The target is a DNA repair protein from Hyphomicrobiales; the sequence shown may be only one of its domains.

Target sequence: MKHEGYIAEVSYEDGDALMNGVVVNARGTLHFAGRDIDDLRRAFAETIDDYREWCKDRGVEPEKPYSGTLSLRIPPELHKRVAEQAAKAGESINQFIAARLADVA

Starting binder, a nanobody (VHH), with residues numbered sequentially along the chain: QVQLVESGGGLVQPGGRLRLSCAASGFPFRGNAIQWYRQSPGTERELVAAIQFGGRSTDYGDSVKGRFTISRDNAKTTVYLEMNSLKPEDTATYYCSAFVGYEEYWGRGTQVTVSS

Co-folded model of the target and the binder:
């Protein structure tokens, strides 16, 4: 679920009264809840907007969403080995690296 | 450390009113939805009310709609439950809860008893 660059993970456990959303691409925790998906979408948008307004009123910088884009500088020999391994897996170098980062994160 | 502390429970006659408080600490109170649940012995825990960070979006359990009002004061890091027109069926232990990250936290609860 996405809103203004923020990405939220949605969860619901059997027996829960509410569906839950947690923002996953910011340093702090933002949580919201709703009875159904439409309520949850509205709660998400309102939570982000109210959080930003709250920060603005207090002169505090809101936690920024991580874009998912980064730059790496690695040794040329490692670069070659990673490219070779990605080709063996039938993946782009970005796909291969992202999958391995997901394994260790 | 995350703490949620309920207060304001007690014994009240049918038709009476109470105000419960949930004082929150140990997490960024800003940006978290807060919920009230209740449980009687031998029953499952039920949602009473929920409020989003900004206070604009609220939800209520069907059995309390129109009688209970949830509100929050972010400056005091406190959520309130105003309970009006109380009935014997409202007798329960009342808990507040919040998610911080992926973990759900609960207070110790406050007892509300409605009897003549």
């Amino acid at each position: 679920m996405k809103h203004e660059g923020y990405i939220a993970e949605v969860s619901y456990e059997d027996g829960d009264a509410l569906m839950n959303g947690v923002v996953v691409n910011a340093r702090g925790t933002l949580h919201f809840a709703g009875r159904d998906i439409d309520d949850l979408r509205r709660a998400f948008a309102e939570t982000i907007d109210d959080y930003r307004e709250w920060c603005k009123d207090r002169g505090v910088e809101p936690e920024k969403p991580y874009s998912g884009t980064l730059s790496l500088r690695i040794p040329p020999e490692l670069h070659k080995r990673v490219a070779e391994q990605a080709a063996k897996a039938g993946e782009s170098i970005n796909q291969f690296i992202a999958a391995r980062l997901a394994d260790v994160a | 450390q995350v703490q949620l502390v309920e207060s304001g429970g007690g014994l009240v006659q049918p038709g009476g009113r109470l105000r419960l408080s949930c004082a929150a600490s140990g997490f960024p109170f800003r940006g978290n939805a807060i919920q009230w649940y209740r449980q009687s012995p031998g029953t499952e825990r039920e949602l009473v009310a929920a409020i989003q960070f900004g206070g604009r979006s609220t939800d209520y359990g069907d059995s309390v709609k129109g009688r209970f009002t949830i509100s929050r004061d972010n400056a005091k890091t406190t959520v309130y439950l105003e309970m009006n027109s109380l009935k014997p069926e409202d007798t329960a232990t009342y808990y507040c809860s919040a998610f911080v990250g992926y973990e759900e936290y609960w207070g110790r609860g406050t007892q509300v008893t409605v009897s003549s």

Every pose and every verdict on binding below is read from computed structures; nothing here has been measured at the bench.

## Mutant 1: Q52->W

Problem: The starting binder is the first incumbent, and the model gives it no reliable placement on the target, so no contact can be assigned to Q52 in CDR2. The change replaces this polar side chain with a large aromatic one. Is the Q52->W mutant worth synthesizing if the goal is tighter binding?

Solution: No, it is predicted to bind worse, and the incumbent stays. W52 has no dependable placement either, so there are no contacts to explain the result.

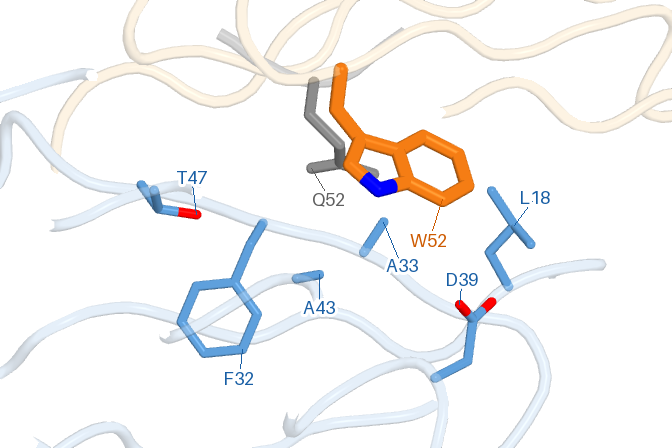
Q52->W in close-up, with the old side chain in gray, the new one in orange and target residues L18, F32, A33, D39, A43 and T47 in blue. Each close-up shows one of several predicted models, with close polar atoms joined by dashes; the text goes by what most predictions agree on, which may be fewer bonds.

## Mutant 2: R30->S

Problem: R30 sits in CDR1 of the same incumbent, again with no trustworthy contacts. The change trades a long, positively charged side chain for a small polar one. Rank R30->S against the incumbent: which is predicted to bind the target more strongly?

Solution: The mutant ranks as the stronger predicted binder and becomes the new incumbent. The binder now has a usable pose, in which S30 lies near the target's T29 with only slight contact. Losing the bulk and charge of arginine may ease the fit here, but without a reliable earlier pose that remains a guess.

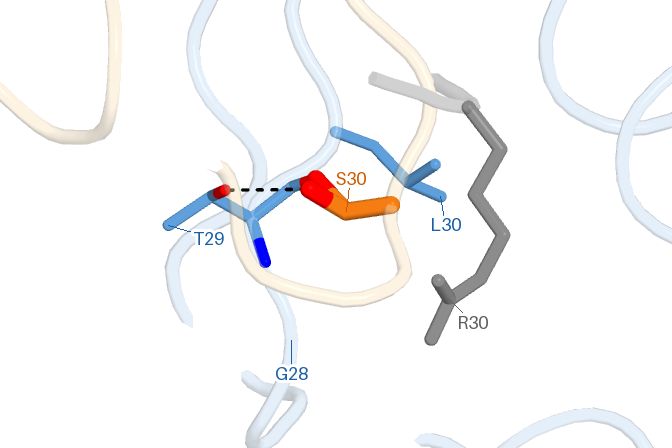
R30->S in close-up, the old binder laid onto the new pose, with target residues G28, T29 and L30.

## Mutant 3: F99->S

Problem: In the incumbent, F99 in CDR3 rests its aromatic ring against the target's N20 and H31. The change puts a small polar side chain there. Is predicted binding lost with F99->S?

Solution: Yes, binding is predicted to decline, and the incumbent stays. The mutant has no reliable pose, so S99 has no contacts to report. A likely reason is that serine is too small to replace the surface the ring offered.

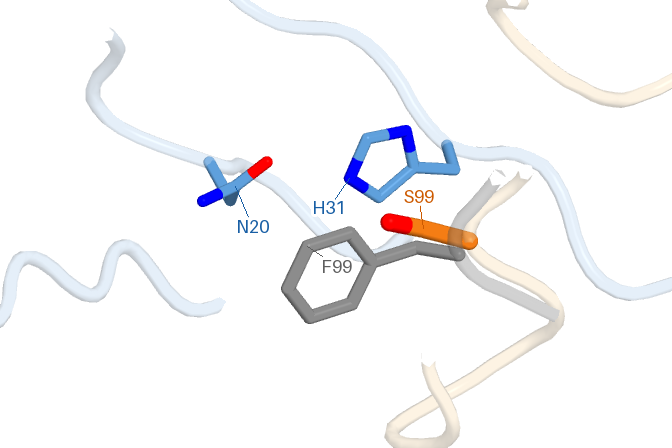
F99->S in close-up, with target residues N20 and H31.

## Mutant 4: G31->F, F53->A and F99->W

Problem: Three changes arrive together. G31 in CDR1 has no side chain to offer, but its backbone hydrogen-bonds with the backbone of the target's H31. F53 in CDR2 lies against the target's D50 and W54, and F99 against its N20 and H31. If all three were made, would you call the result a stronger or weaker predicted binder?

Solution: Neither; it is predicted to be comparable to before, and the incumbent stays. F31 keeps the backbone bond and adds contact with the target's L30, Y51 and W54. A53 has no lasting contact, while W99 still rests on N20 and H31. The contacts gained by F31 may offset those lost with F53, but the separate effects cannot be told apart.

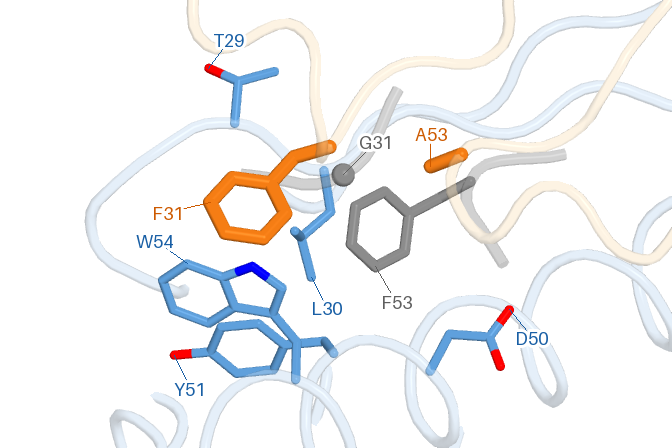
G31->F and F53->A in close-up, with target residues T29, L30, D50, Y51 and W54.

## Mutant 5: R56->Q, D59->Y and F99->L

Problem: Again three changes come at once. In CDR2 of the incumbent, R56 forms salt bridges with the target's E46 and D50. D59 forms one with the target's R35, though it also sits near the like-charged D39. F99 covers N20 and H31. Could this combination give the binder a tighter predicted hold on the target?

Solution: No, a much looser hold is predicted, and the incumbent stays. None of the three new residues has a reliable placement. Q56 and Y59 are uncharged, so neither can restore the lost salt bridges, which is a plausible part of the drop. F99->L may contribute too, and nothing here separates the three.

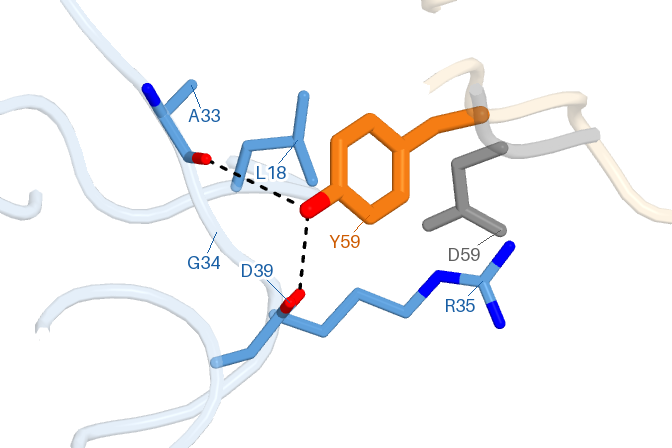
D59->Y in close-up, with target residues L18, A33, G34, R35 and D39.

## Mutant 6: N32->Y

Problem: N32 in CDR1 of the incumbent makes only slight contact with the target's T29 and H31. The change brings in a larger, aromatic side chain. Is the N32->Y mutant worth synthesizing if the goal is tighter binding?

Solution: No, it is predicted to bind far worse, and the incumbent stays. The pose is no longer reliable, so Y32 shows no contacts. Tyrosine may be too bulky for this loop as it stands, but the contacts cannot confirm that.

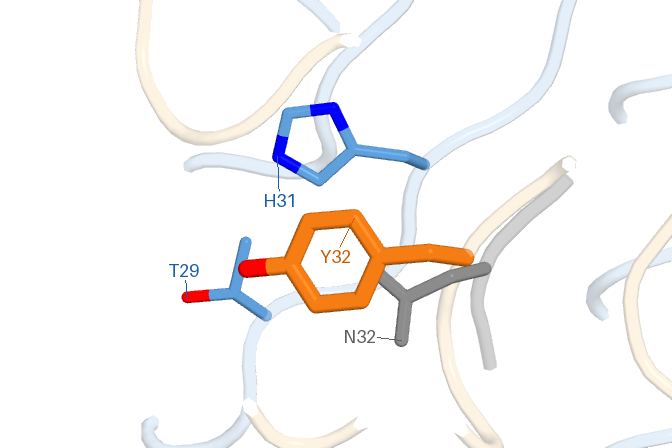
N32->Y in close-up, with target residues T29 and H31.

## Mutant 7: F99->Y

Problem: F99 of the incumbent still lies against the target's N20 and H31. The change keeps the ring and adds a hydroxyl group. Rank F99->Y against the incumbent: which is predicted to bind more strongly?

Solution: Neither; the two look equivalent in the prediction, and the incumbent stays. Y99 rests on the same two target residues. The shared ring probably accounts for the similarity, with the hydroxyl adding little either way.

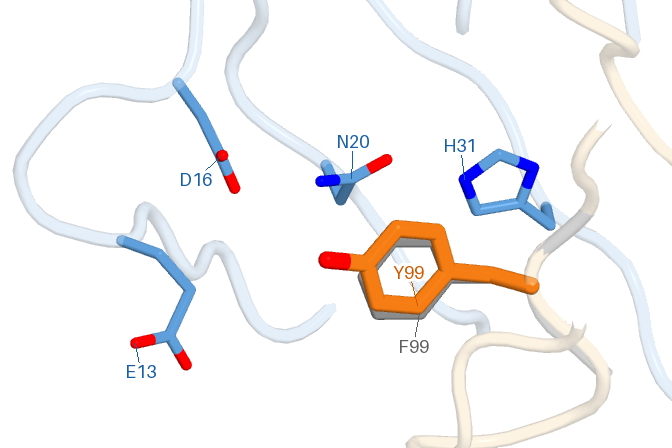
F99->Y in close-up, with target residues E13, D16, N20 and H31.

## Mutant 8: G31->F, F53->A and G101->D

Problem: Two changes from mutant 4 return, now with F99 left alone and a new partner in CDR3. G31 offers its backbone bond to the target's H31, F53 lies on D50 and W54, and G101 makes slight contact with V22 and T29. Is predicted binding lost with these three changes?

Solution: No, it is predicted to be gained, and all three are carried into the new incumbent. F31 again meets the target's L30, Y51 and W54 while keeping the backbone bond. A53 only grazes H31, and D101 has no lasting contact. Elsewhere, the binder's N32 now rests on H31, and its F99 and Y102 both reach V22. The added hydrophobic contact of F31 is a likely contributor, but the changes came together and cannot be credited singly.

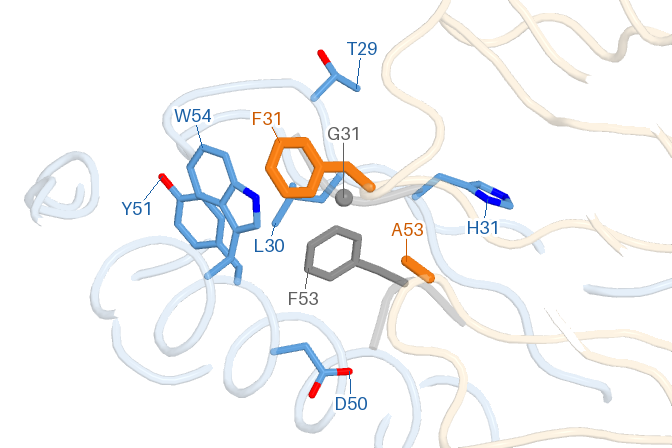
G31->F and F53->A in close-up, with target residues T29, L30, H31, D50, Y51 and W54.

## Mutant 9: F99->W

Problem: F99 of the new incumbent covers the target's N20, V22 and H31. The change enlarges the aromatic side chain, this time alone. Would you call the result a stronger or weaker predicted binder?

Solution: Weaker, by prediction, so the incumbent stays. W99 keeps N20 and H31 and picks up S11, but loses V22. The larger ring system probably fits this patch less well than phenylalanine does.

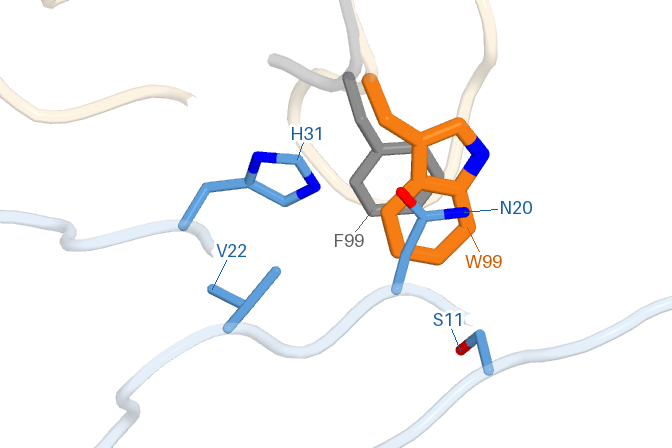
F99->W in close-up, with target residues S11, N20, V22 and H31.

## Mutant 10: I34->M

Problem: I34 lies in CDR1 but has no lasting contact with the target. The change swaps one hydrophobic side chain for a more flexible one. Could I34->M give the binder a tighter predicted hold?

Solution: Yes, a tighter hold is predicted, and M34 joins the incumbent. It does not touch the target either, and the binder's R56 even loses its salt bridge with E46. The contacts therefore do not explain the gain; an indirect effect inside the binder is possible.

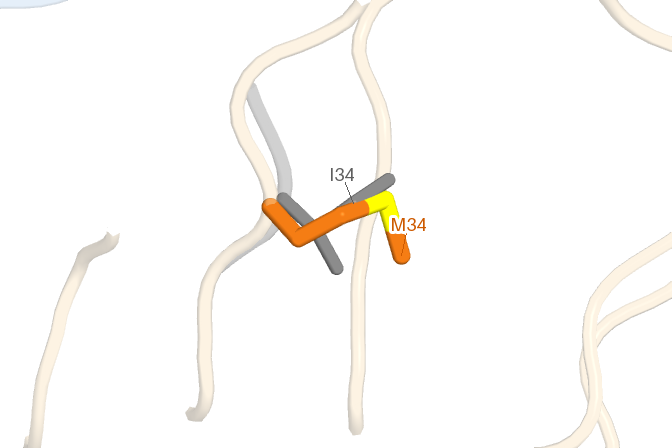
I34->M in close-up, with no target residue near enough to be drawn.

## Mutant 11: F99->W

Problem: The change from mutant 9 is tried on the new incumbent, where F99 now covers the target's S11, N20, V22 and H31. Is this mutant worth synthesizing if the goal is tighter binding?

Solution: No, it is predicted to bind far worse, and the incumbent stays. W99 keeps S11, N20 and H31 but again misses V22. The binder's E104 also moves out of range of the like-charged D16, a relief that evidently does not compensate. Poor accommodation of tryptophan's size remains the likeliest reason, though the contacts do not show why the drop is larger this time.

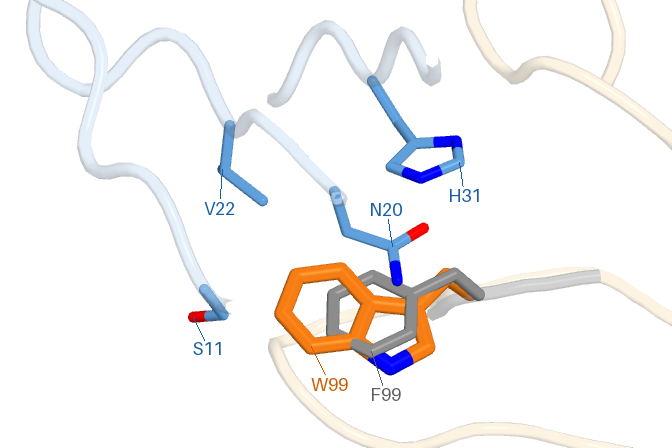
F99->W in close-up on the newer incumbent, with target residues S11, N20, V22 and H31.

## Mutant 12: N32->Y

Problem: The change from mutant 6 also returns. N32 of the incumbent now rests firmly on the target's H31, and its neighbors in CDR1 include F31 and M34. Rank N32->Y against the incumbent: which is predicted to bind more strongly?

Solution: The mutant ranks as the stronger predicted binder and becomes the incumbent. Y32 also rests on H31, and the binder's E104 no longer sits close to the like-charged D16. An aromatic ring probably gives H31 a broader partner than asparagine does. The opposite result in mutant 6 shows that the surrounding sequence matters, though the contacts do not say how.

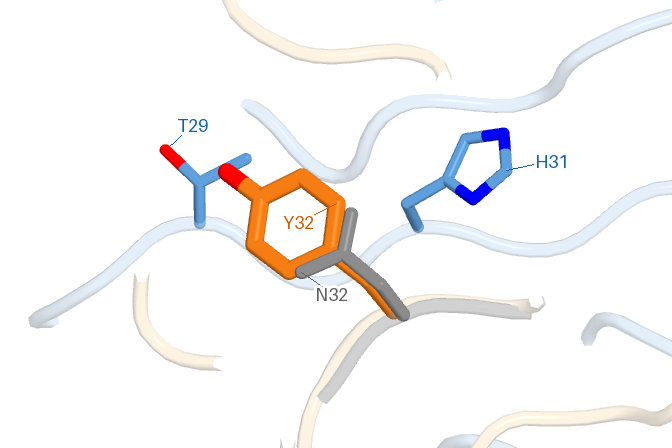
N32->Y in close-up on the newer incumbent, with target residues T29 and H31.

## Mutant 13: P28->I

Problem: P28, near the start of CDR1, has no lasting contact with the target. The change replaces a rigid residue with a branched hydrophobic one. Is predicted binding lost with P28->I?

Solution: No, it is predicted to be gained, and I28 is carried forward. It makes no lasting contact with the target either, so the contacts leave the gain unexplained. Removing proline's rigidity may let the loop settle differently.

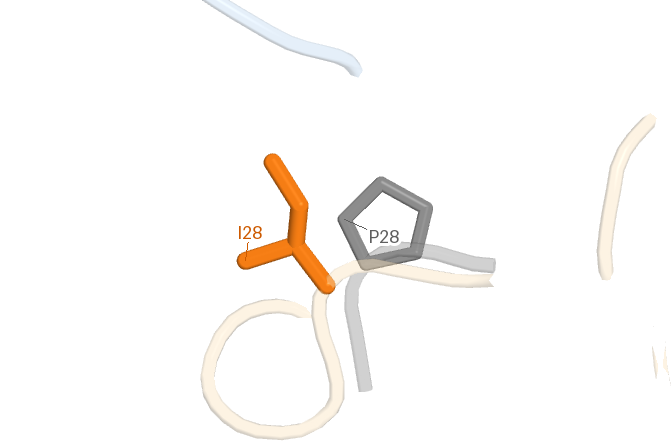
P28->I in close-up, with no target residue near enough to be drawn.

## Mutant 14: Y32->L

Problem: Y32 of the incumbent rests on the target's H31. The change keeps a hydrophobic side chain but removes the ring. Would you call the result a stronger or weaker predicted binder?

Solution: Much weaker, by prediction, and the incumbent stays. L32 makes only slight contact with T29 and H31. The binder's D101 gains a hydrogen bond to T29, which does not make up the difference. The loss of the aromatic ring is the likely reason.

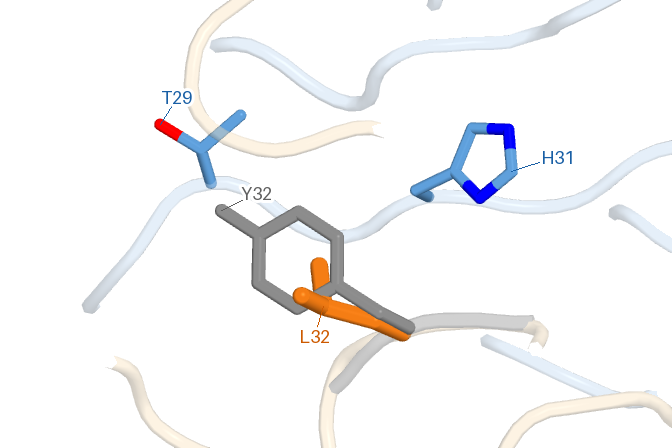
Y32->L in close-up, with target residues T29 and H31.

## Mutant 15: F99->I

Problem: F99 of the incumbent covers the target's S11, N20, V22 and H31. The change offers a smaller, non-aromatic hydrophobic side chain. Could F99->I give the binder a tighter predicted hold?

Solution: No, a looser hold is predicted, and the incumbent stays. I99 keeps N20 and H31 but loses S11 and V22. Elsewhere, the binder's I28 meets W54 and its Y32 hydrogen-bonds to T29, while A33 loses a backbone hydrogen bond to H31 and its contact with the target's F32, and Q35 leaves L18. Isoleucine probably covers too little of the patch.

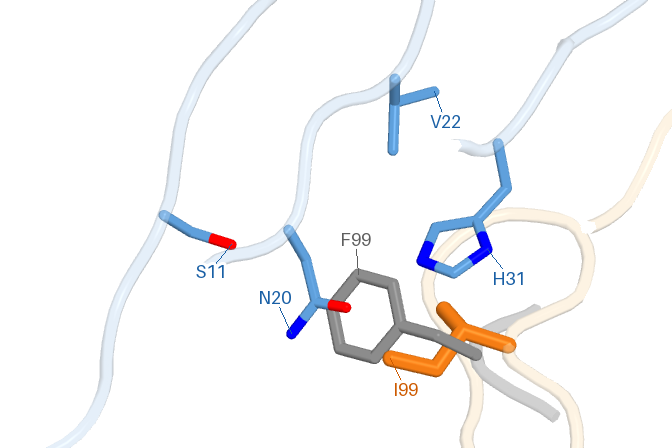
F99->I in close-up, with target residues S11, N20, V22 and H31.

## Mutant 16: Y32->F

Problem: Y32 of the incumbent rests on the target's H31. The change keeps the ring and removes the hydroxyl. Is the Y32->F mutant worth synthesizing if the goal is tighter binding?

Solution: Probably not; predicted binding looks unchanged, and the incumbent stays. The binder's new F32 rests on T29 as well as H31. The ring, rather than the hydroxyl, seems to do most of the work here.

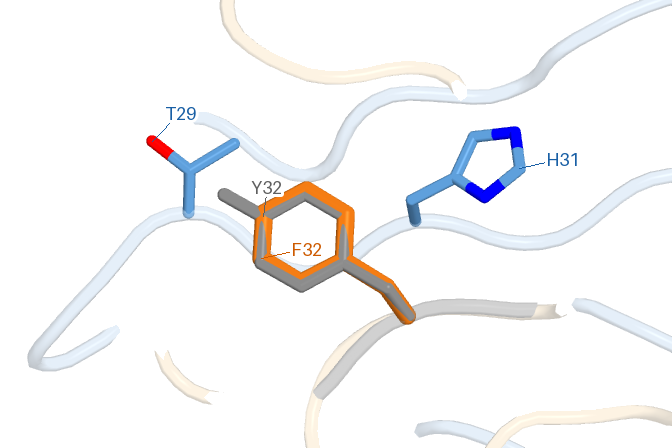
Y32->F in close-up, with target residues T29 and H31.

## Mutant 17: F99->V

Problem: F99 of the incumbent still covers the target's S11, N20, V22 and H31. The change shrinks it to a short, branched side chain. Rank F99->V against the incumbent: which is predicted to bind more strongly?

Solution: The incumbent is predicted to bind more strongly and stays. V99 reaches only H31. The binder's Y32 and D101 gain hydrogen bonds to T29, but A33 loses a backbone hydrogen bond to H31. Valine is probably too small to span the patch.

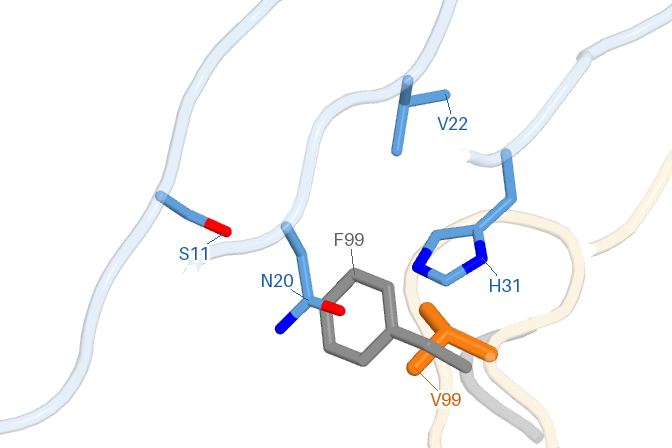
F99->V in close-up, with target residues S11, N20, V22 and H31.

## Mutant 18: S57->Y

Problem: S57 in CDR2 of the incumbent hydrogen-bonds to the target's E46 through both its backbone and its side chain. The change introduces a much larger aromatic residue. Is predicted binding lost with S57->Y?

Solution: Yes, binding is predicted to decline, and the incumbent stays. Y57 lies against E46, but both hydrogen bonds are gone. Tyrosine's bulk probably prevents the close polar contact that serine allows.

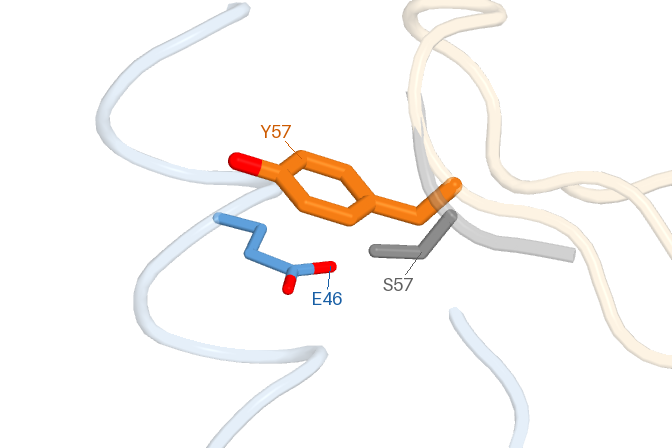
S57->Y in close-up, with target residue E46.

## The overall best

The best design is the incumbent left by mutant 13, carrying P28->I, R30->S, G31->F, N32->Y, I34->M, F53->A and G101->D. It is predicted to bind far better than the starting binder, and its pose is now confident.

Final binder sequence: QVQLVESGGGLVQPGGRLRLSCAASGFIFSFYAMQWYRQSPGTERELVAAIQAGGRSTDYGDSVKGRFTISRDNAKTTVYLEMNSLKPEDTATYYCSAFVDYEEYWGRGTQVTVSS

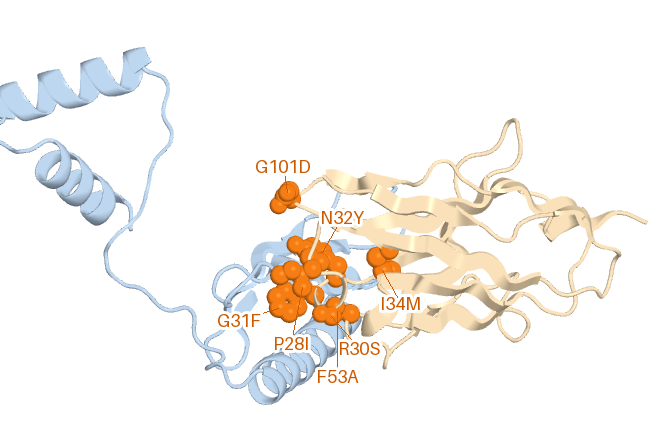
The whole final complex, with the target in pale blue, the binder in pale orange and the side chains that differ from the start as orange spheres.

## What this target wants from a binder

The predictions favor an aromatic residue at binder position 99, over the target's S11, N20, V22 and H31. F99 is the safest choice. Tyrosine matched it in an early incumbent, while serine, isoleucine and valine ranked lower, as did tryptophan whenever it was tested alone.

Position 32 favors a ring against H31 once the rest of CDR1 suits it: tyrosine and phenylalanine look equivalent, and leucine does much worse. In the early incumbent, however, tyrosine was harmful. F31 reaches the hydrophobic and aromatic patch of L30, Y51 and W54, but its benefit was only seen alongside other changes.

CDR2 favors charge and polarity. R56 pairs with the target's acidic D50, D59 pairs with its basic R35, and removing both charges together with F99 was strongly unfavorable, though their shares are unknown. Position 57 favors a small polar residue that can hydrogen-bond to E46, not a bulky ring.

Several contacts in the final pose were never tested by a change and seem sensible to keep: A33 with H31, Q35 and L47 with L18, and Y102 with E9 and V22. Finally, positions 28 and 34 improved the predictions without touching the target, so loop residues away from the interface deserve attention too.